# Mutational analysis of a minibinder against a P22 phage major capsid protein family protein

The target is a P22 phage major capsid protein family protein from Porphyromonas.

Target sequence: MALQKEIWLDHLVKNLFPDNSFLARSFNADQFVRAGKIVHIPNAGEKQEANVGPISRPKVATEMVDTELTFEIKEIYTDPIYIQNADKYELSYDKRDAVLSATKGALEDKVATEILKSWIPTDTERSITTAKATFGRKDVLKAQTMLNKEDIPQEGRTLLLDAIAYEQLLEDLTEAQVNAFLASANASTGILGKLYGFDVMLRSTLVGDNSAFAWHKNWVCRALGEKEMFIQENDPLYYADVLSFIVRADGSQMNKKGLGTVAFKKGTGV

Starting binder sequence: SEAEELEEIIEELRKILELIEKDPKKAGRMLEDFFRKYGYPEAAEKVGDPLENDPEFRKRAAEEIKIALTAFTLLKRAAQ

Predicted structure:
């Protein structure tokens, strides 16, 4: 009983401060969810042209093309969590592991991974293999150049690094750059520093072989449903109440060409 | 008793949940005090400002407190 109290207090704390705060740095598509499964975003990724100079006659008005981004939401759920008299299950090592593995942290991590999969570009133009086996400031500059060429706004750019790429980046910076980087950290938002116009954040691993991913908040989206809890009371097989959690979640690139996104995989060079 | 301790936790969290939208500053101080009381001083240092000033954090906190209330209610029932 005392152990289960601590587990649920730990769960509350962990879920208030998830490692996946980078998800908030995206377009919130929750309002566009239909029938709880399909997201429809009108006019996603469209730009309108403006003219400079005197108006000529006649000029044909340019209508905004109504484009629609659609994607299906995934259901993501935990294994069962059991709440019961402690003396019945006190000696069960598997019971403790089941409760810990069903923490919201594990659910949130799985949700974040699925959403990152949807954001990370796969085409060769935007999925870059670095020249060296290490990730460095020149790779960040390449990402900055790509976004600048696409006229992606300066504010709202994020760079997410895995743990190894983050260490390698810090080792590649000059002493003055490290000092400036660390001075720009913000613990409440999870920003570790700012570099070349990016808010830099950390996740222990990304998706597949990717070591870094850069994006602008308006060129990716998320749809996050509320977490639902299902309870089966007085389960006769386990003499316990059984809980499980489910959330409906997914994301997408806001532009079919992957504008505003760049991913990095480490090369083999020295 | 264990049931009495769980009831105290339940009542404290219920009060915080009631105030999250009505008086976020007070709810934030109450949640700080809650975490200090139960041995989470790092969490206590982090919750006040976001609960008062960040609507997305308030929504997340309300959802997580509701889940914790359900879990503690079931634990209290099992302890009786």
């Amino acid at each position: 009983m005392a152990l289960q109290k601590e587990i649920w207090l730990d769960h509350l704390v962990k879920n208030l401060f998830p490692d996946n705060s980078f998800l908030a740095r995206s377009f919130n598509a929750d309002q566009f969810v239909r029938a709880g499964k399909i997201v429809h975003i009108p006019n996603a990724g469209e730009k309108q042209e403006a003219n400079v100079g005197p108006i000529s006659r006649p000029k044909v008005a340019t209508e905004m093309v109504d484009t629609e981004l659609t994607f299906e939401i995934k259901e993501i759920y935990t294994d069962p969590i059991y709440i019961q008299n402690a003396d019945k299950y006190e000696l069960s090592y598997d019971k403790r592991d089941a409760v810990l593995s069903a923490t919201k942290g594990a659910l949130e991590d799985k949700v974040a991974t699925e959403i990152l999969k949807s954001w990370i570009p796969t085409d060769t133009e935007r999925s870059i293999t670095t020249a060296k086996a290490t990730f460095g400031r020149k790779d960040v500059l390449k990402a900055q150049t790509m976004l600048n060429k696409e006229d992606i706004p300066q504010e709202g750019r994020t760079l997410l690094l895995d743990a190894i790429a983050y260490e390698q980046l810090l080792e590649d910076l000059t002493e003055a750059q490290v000092n400036a980087f660390l001075a720009s950290a913000n613990a409440s938002t999870g920003i570790l520093g700012k570099l070349y116009g990016f808010d830099v954040m950390l996740r222990s691993t990304l998706v597949g072989d990717n070591s870094a991913f850069a994006w602008h908040k308006n060129w990716v989206c998320r749809a996050l449903g509320e977490k639902e809890m299902f309870i089966q009371e007085n389960d006769p097989l386990y003499y316990a109440d059984v809980l499980s959690f489910i959330v409906r979640a997914d994301g997408s690139q806001m532009n079919k060409k992957g504008l505003g996104t760049v991913a990095f995989k480490k090369g083999t060079g020295v | 008793s264990e049931a009495e301790e769980l009831e105290e936790i339940i009542e404290e969290l219920r009060k915080i949940l009631e105030l999250i939208e009505k008086d976020p500053k007070k709810a934030g101080r109450m949640l700080e005090d809650f975490f200090r009381k139960y041995g989470y001083p790092e969490a206590a240092e982090k919750v006040g400002d976001p609960l008062e000033n960040d609507p997305e954090f308030r929504k997340r906190a309300a959802e997580e407190i509701k889940i914790a209330l359900t879990a503690f209610t079931l634990l209290k029932r099992a302890a009786q």

No binder described here has been made or assayed; all structures and binding effects are predictions.

## 1. E64M

Binder Glu64, in helix 4, contacts target Asn15 and forms a salt bridge with Lys227. Predicted binding strength is higher than for the starting design, and the mutant becomes the incumbent. The pose shifts: Met64 packs against target Asn15 and Leu202, while binder Glu63 gains a hydrogen bond to target Ser204. A flexible nonpolar side chain probably suits Leu202, although the repositioning may also contribute.

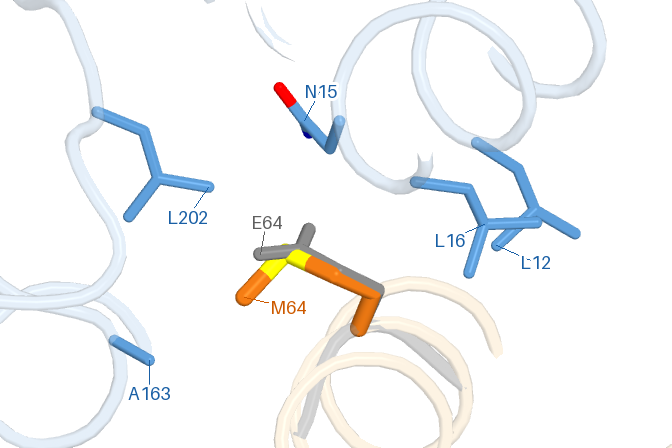
E64M near target Asn15 and Leu202, with the old binder superposed on the new pose (old side chain gray, new orange, target residues blue). Only one of the repeated predictions is pictured each time, with dashes for its possible hydrogen bonds; the text follows the consensus of the predictions, so the two can differ.

## 2. T70R

Binder Thr70, in helix 4, rests against target Leu170. In the model, T70R is a loss for binding. Arginine reaches target Glu171 as well but forms no salt bridge, and binder Glu63 loses its hydrogen bond. The longer side chain may fit poorly here.

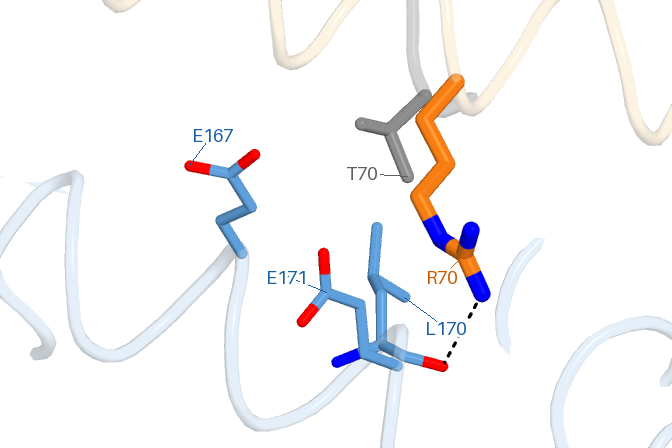
T70R with target Glu167, Leu170 and Glu171.

## 3. A62S

Binder Ala62, in helix 4, has no stable target contact. After A62S, affinity is expected to match the incumbent's, and the mutation is not retained. Serine also makes no steady contact, which probably explains the tolerance.

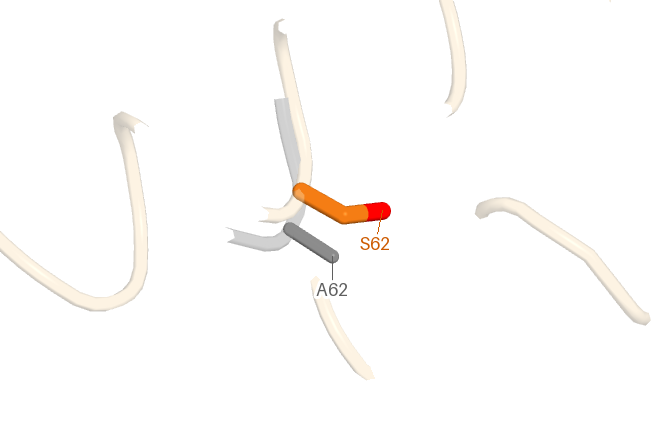
A62S, with no target residue close enough to draw.

## 4. L6R

Binder Leu6, in helix 1, lies against target Lys5. Computed binding strength seems level with the incumbent, which stays. Arginine gives up the contact, but binder Glu5 now meets that lysine, perhaps compensating.

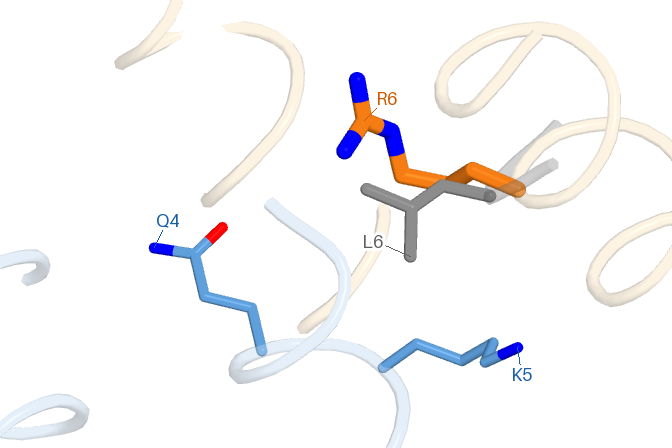
L6R with target Gln4 and Lys5.

## 5. F72Q

Binder Phe72, in helix 4, packs against target Lys5, Trp8 and Leu9. F72Q is a predicted gain for binding and is carried forward. Glutamine touches only Trp8, while binder Ile9 gains target Leu9 and binder Lys66 forms a salt bridge with target Glu167. Removing the bulky ring may let the neighbouring helices settle more favorably.

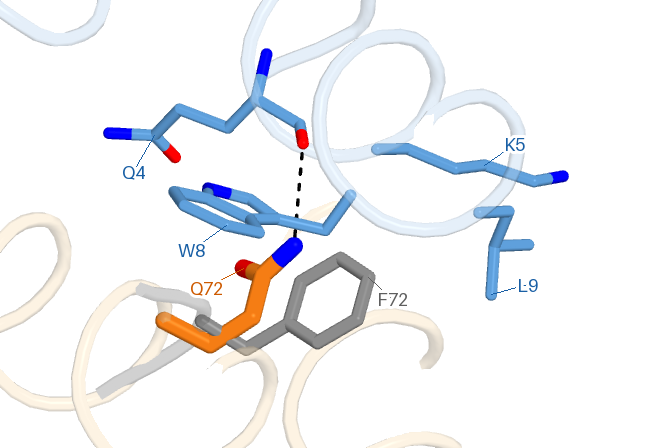
F72Q with target Lys5, Trp8 and Leu9.

## 6. A71Q

Binder Ala71, in helix 4, contacts target Trp8. After A71Q, modelled affinity rises, and this mutant becomes the incumbent. Glutamine hydrogen-bonds to target Tyr166 and packs against Leu182, while binder Leu6, Ile9 and Leu13 close around target Trp8. The longer side chain plausibly supplies a polar partner that alanine cannot offer.

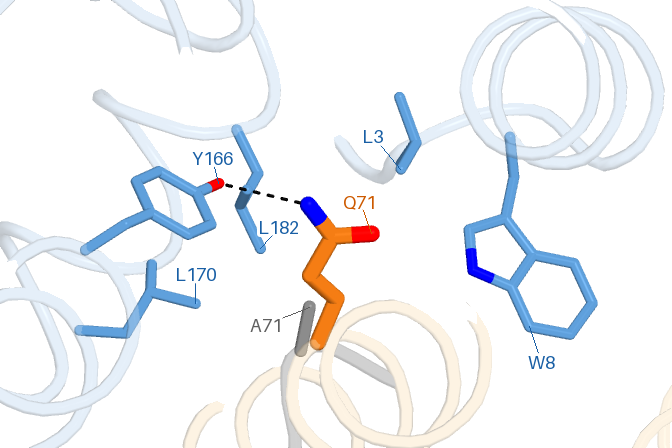
A71Q with target Trp8, Tyr166 and Leu182.

## 7. Q71M

Binder Gln71 now engages target Tyr166 and Leu182. Predicted binding strength for the Q71M mutant is lower than for the incumbent. Methionine loses the hydrogen bond and only grazes target Trp8, Tyr166, Leu170 and Leu182. Since the two side chains are similar in length, the amide appears to be what matters.

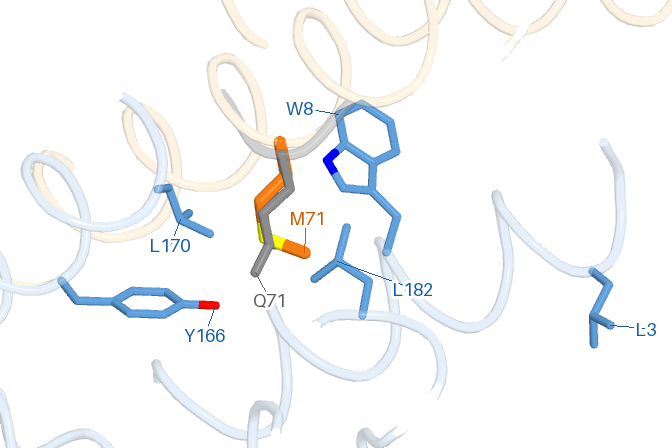
Q71M with target Trp8, Tyr166, Leu170 and Leu182.

## 8. K66Q

Binder Lys66, in helix 4, forms a salt bridge with target Glu167. The model treats K66Q as neutral for binding, and lysine is kept. Glutamine only brushes Glu167, suggesting that the ion pair contributes little, as is common where water competes.

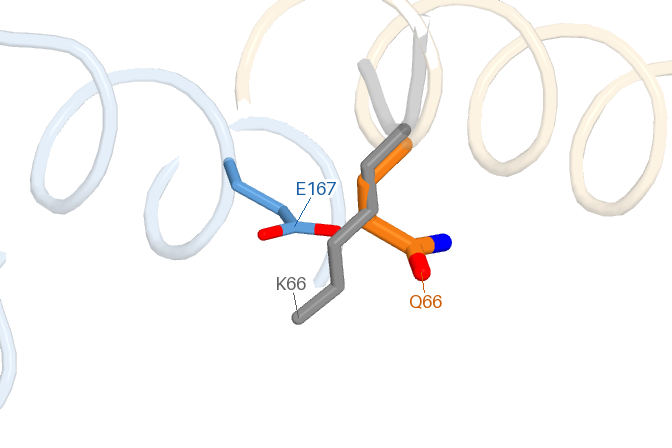
K66Q with target Glu167.

## 9. Y38R

Binder Tyr38, in helix 2, has only marginal contact with target Leu9. After Y38R, expected affinity is on a par with the incumbent, which is retained. Arginine is equally distant, so this position is probably peripheral in the current pose.

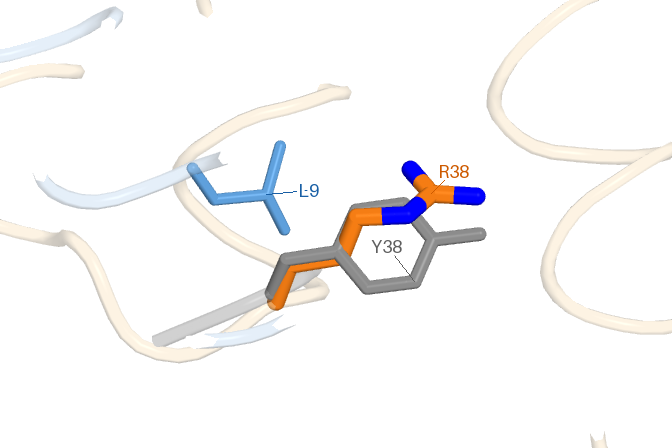
Y38R with target Leu9.

## 10. A68M

Binder Ala68, in helix 4, packs against target Trp8 and hydrogen-bonds to it through its own backbone. Computed binding strength for A68M falls below the incumbent's. Methionine preserves both interactions and adds target His11 and Leu12. The contacts alone do not explain the decline, though crowding is possible.

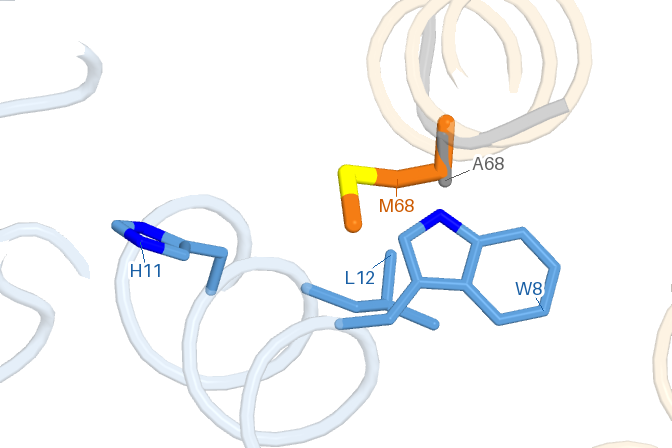
A68M with target Trp8, His11 and Leu12.

## 11. A68Q

The same alanine beside target Trp8 is next replaced by glutamine. A68Q is a predicted loss for binding. Gln68 hydrogen-bonds to the Trp8 backbone and reaches target Leu12, but binder Ile9 and Leu13 lose target Leu9 and Leu12, respectively. With both polar and nonpolar replacements disfavored, size is the likely constraint.

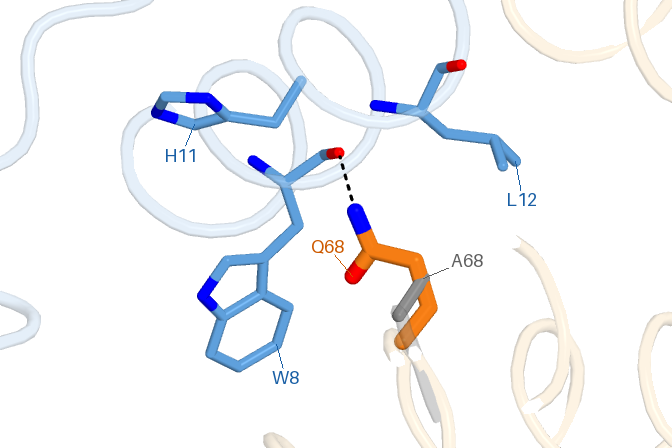
A68Q with target Trp8, His11 and Leu12.

## 12. Y40H

Binder Tyr40, in a loop, packs against target Leu9, Asp10 and Val13, and hydrogen-bonds to Asp10 and to the backbone of Glu6 and Asp10. After Y40H, modelled affinity drops relative to the incumbent. Histidine keeps an Asp10 hydrogen bond and some packing but loses Leu9 and the backbone bonds, presumably because its reach is shorter.

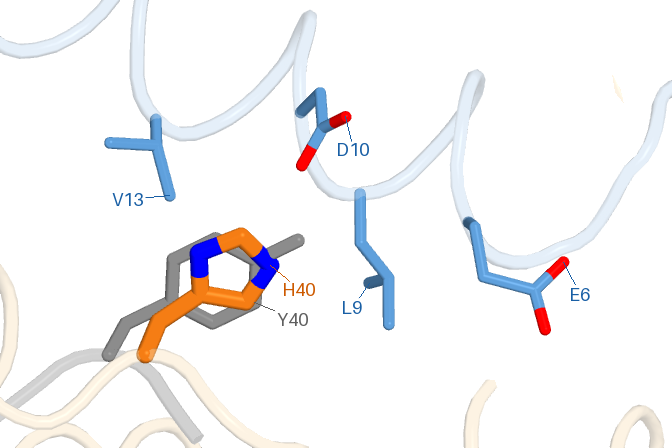
Y40H with target Glu6, Leu9, Asp10 and Val13.

## 13. E5D

Binder Glu5, in helix 1, forms a salt bridge with target Lys5. Predicted binding strength for E5D is comparable to the incumbent's, and glutamate stays. The shorter aspartate makes no lasting contact, so this ion pair also appears dispensable.

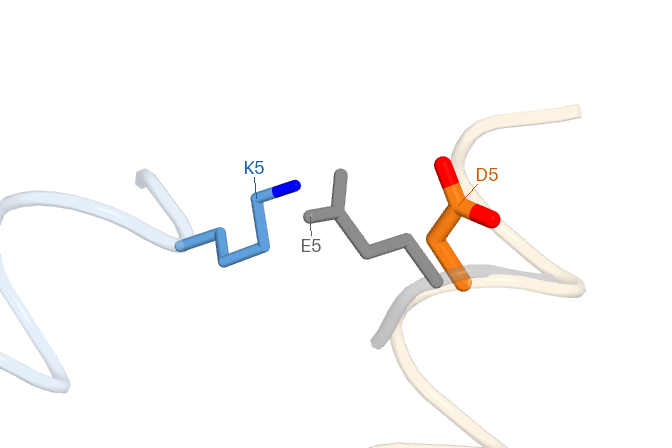
E5D with target Lys5.

## 14. F35Y

Binder Phe35, in helix 2, packs against target Leu12, Val13 and Leu16. In the model, F35Y is a large loss for binding. Tyrosine retains Val13 and Leu16 but loses Leu12. Its hydroxyl is probably costly to accommodate on a nonpolar patch that offers no hydrogen-bond partner.

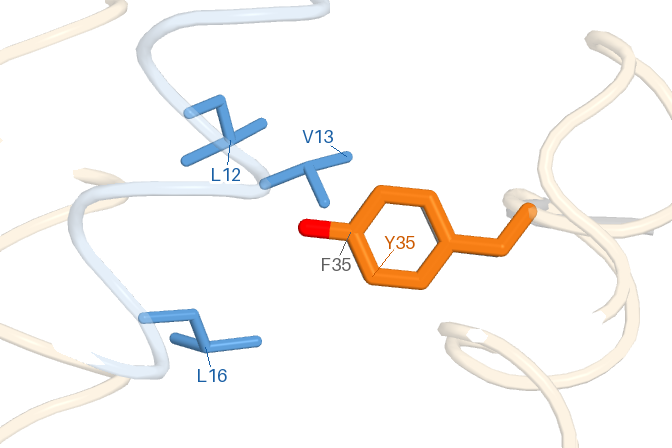
F35Y with target Leu12, Val13 and Leu16.

## 15. I67D

Binder Ile67, in helix 4, sits against target Ala163 and Tyr166. After I67D, expected affinity falls far below the incumbent's. The mutant cannot be placed reliably on the target, so its contacts are unknown. A likely cause is the replacement of hydrophobic packing with a negative charge near target Glu167.

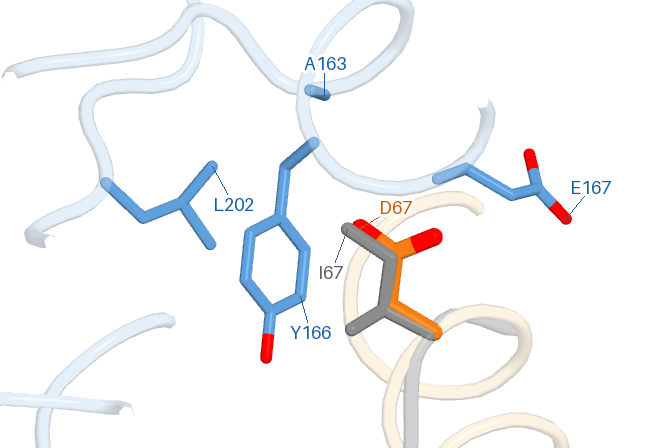
I67D superposed on the earlier design's pose, with target Ala163, Tyr166, Glu167 and Leu202.

## 16. A61M

Binder Ala61, in helix 4, lightly touches target Leu16. Computed binding strength for A61M is much lower than for the incumbent. Methionine packs against Leu16, but binder Phe35 loses target Leu12, and binder Tyr40 loses its hydrogen bond to the target Glu6 backbone. The added bulk may displace these interactions.

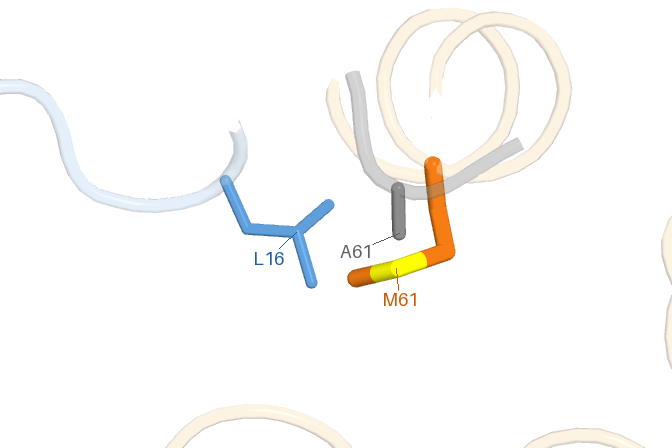
A61M with target Leu16.

## 17. T70Y

In the incumbent, binder Thr70 hydrogen-bonds to target Glu167. T70Y is predicted to be a large loss for binding. Tyrosine packs against target Glu167, Leu170 and Glu171 but forfeits the hydrogen bond. Together with T70R, this suggests that large side chains fit poorly against this target helix.

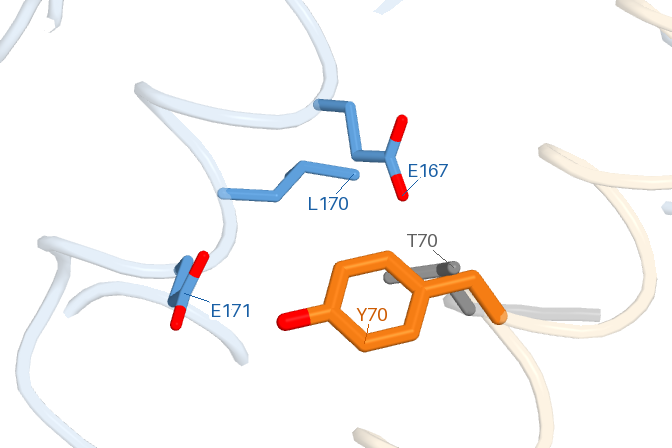
T70Y with target Glu167, Leu170 and Glu171.

## Final design and target preferences

The best design carries E64M/A71Q/F72Q. It is predicted to bind far better than the starting design, with a confidently modelled interface.

Final binder sequence: SEAEELEEIIEELRKILELIEKDPKKAGRMLEDFFRKYGYPEAAEKVGDPLENDPEFRKRAAEMIKIALTQQTLLKRAAQ

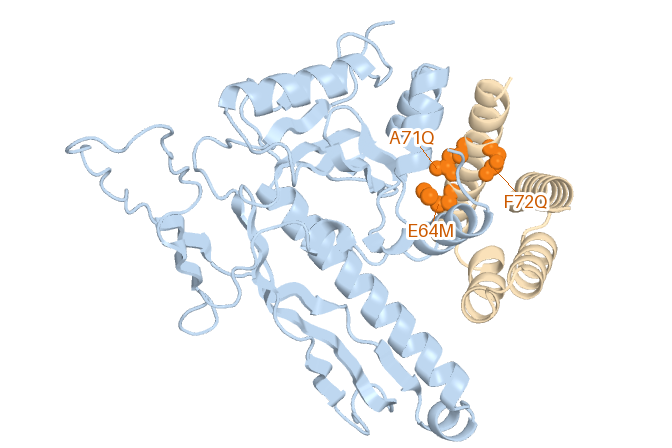
The final complex, with the target pale blue, the binder pale orange and side chains that differ from the start as orange spheres.

The predictions favor a binder that engages two target surfaces. On the helical stretch from Trp8 to Leu16, they favor nonpolar packing by binder Phe35 and the long, hydrogen-bonding ring of Tyr40. Binder Leu6, Ile9 and Leu13 surround target Trp8, with glutamine preferred to phenylalanine at nearby binder position 72. On the surface formed by target Ala163, Tyr166, Leu182 and Leu202, they favor hydrophobic side chains at binder positions 64 and 67, and an amide at 71 that can hydrogen-bond to Tyr166.

The predictions disfavor enlarging binder Ala61, Ala68 or Thr70, even when this adds contacts. They also disfavor a hydroxyl on the ring at 35, a negative charge at 67 and a shorter ring at 40. Binder positions 38 and 62 tolerate the substitutions tried, and the salt bridges from binder Glu5 and Lys66 each appear to add little predicted affinity.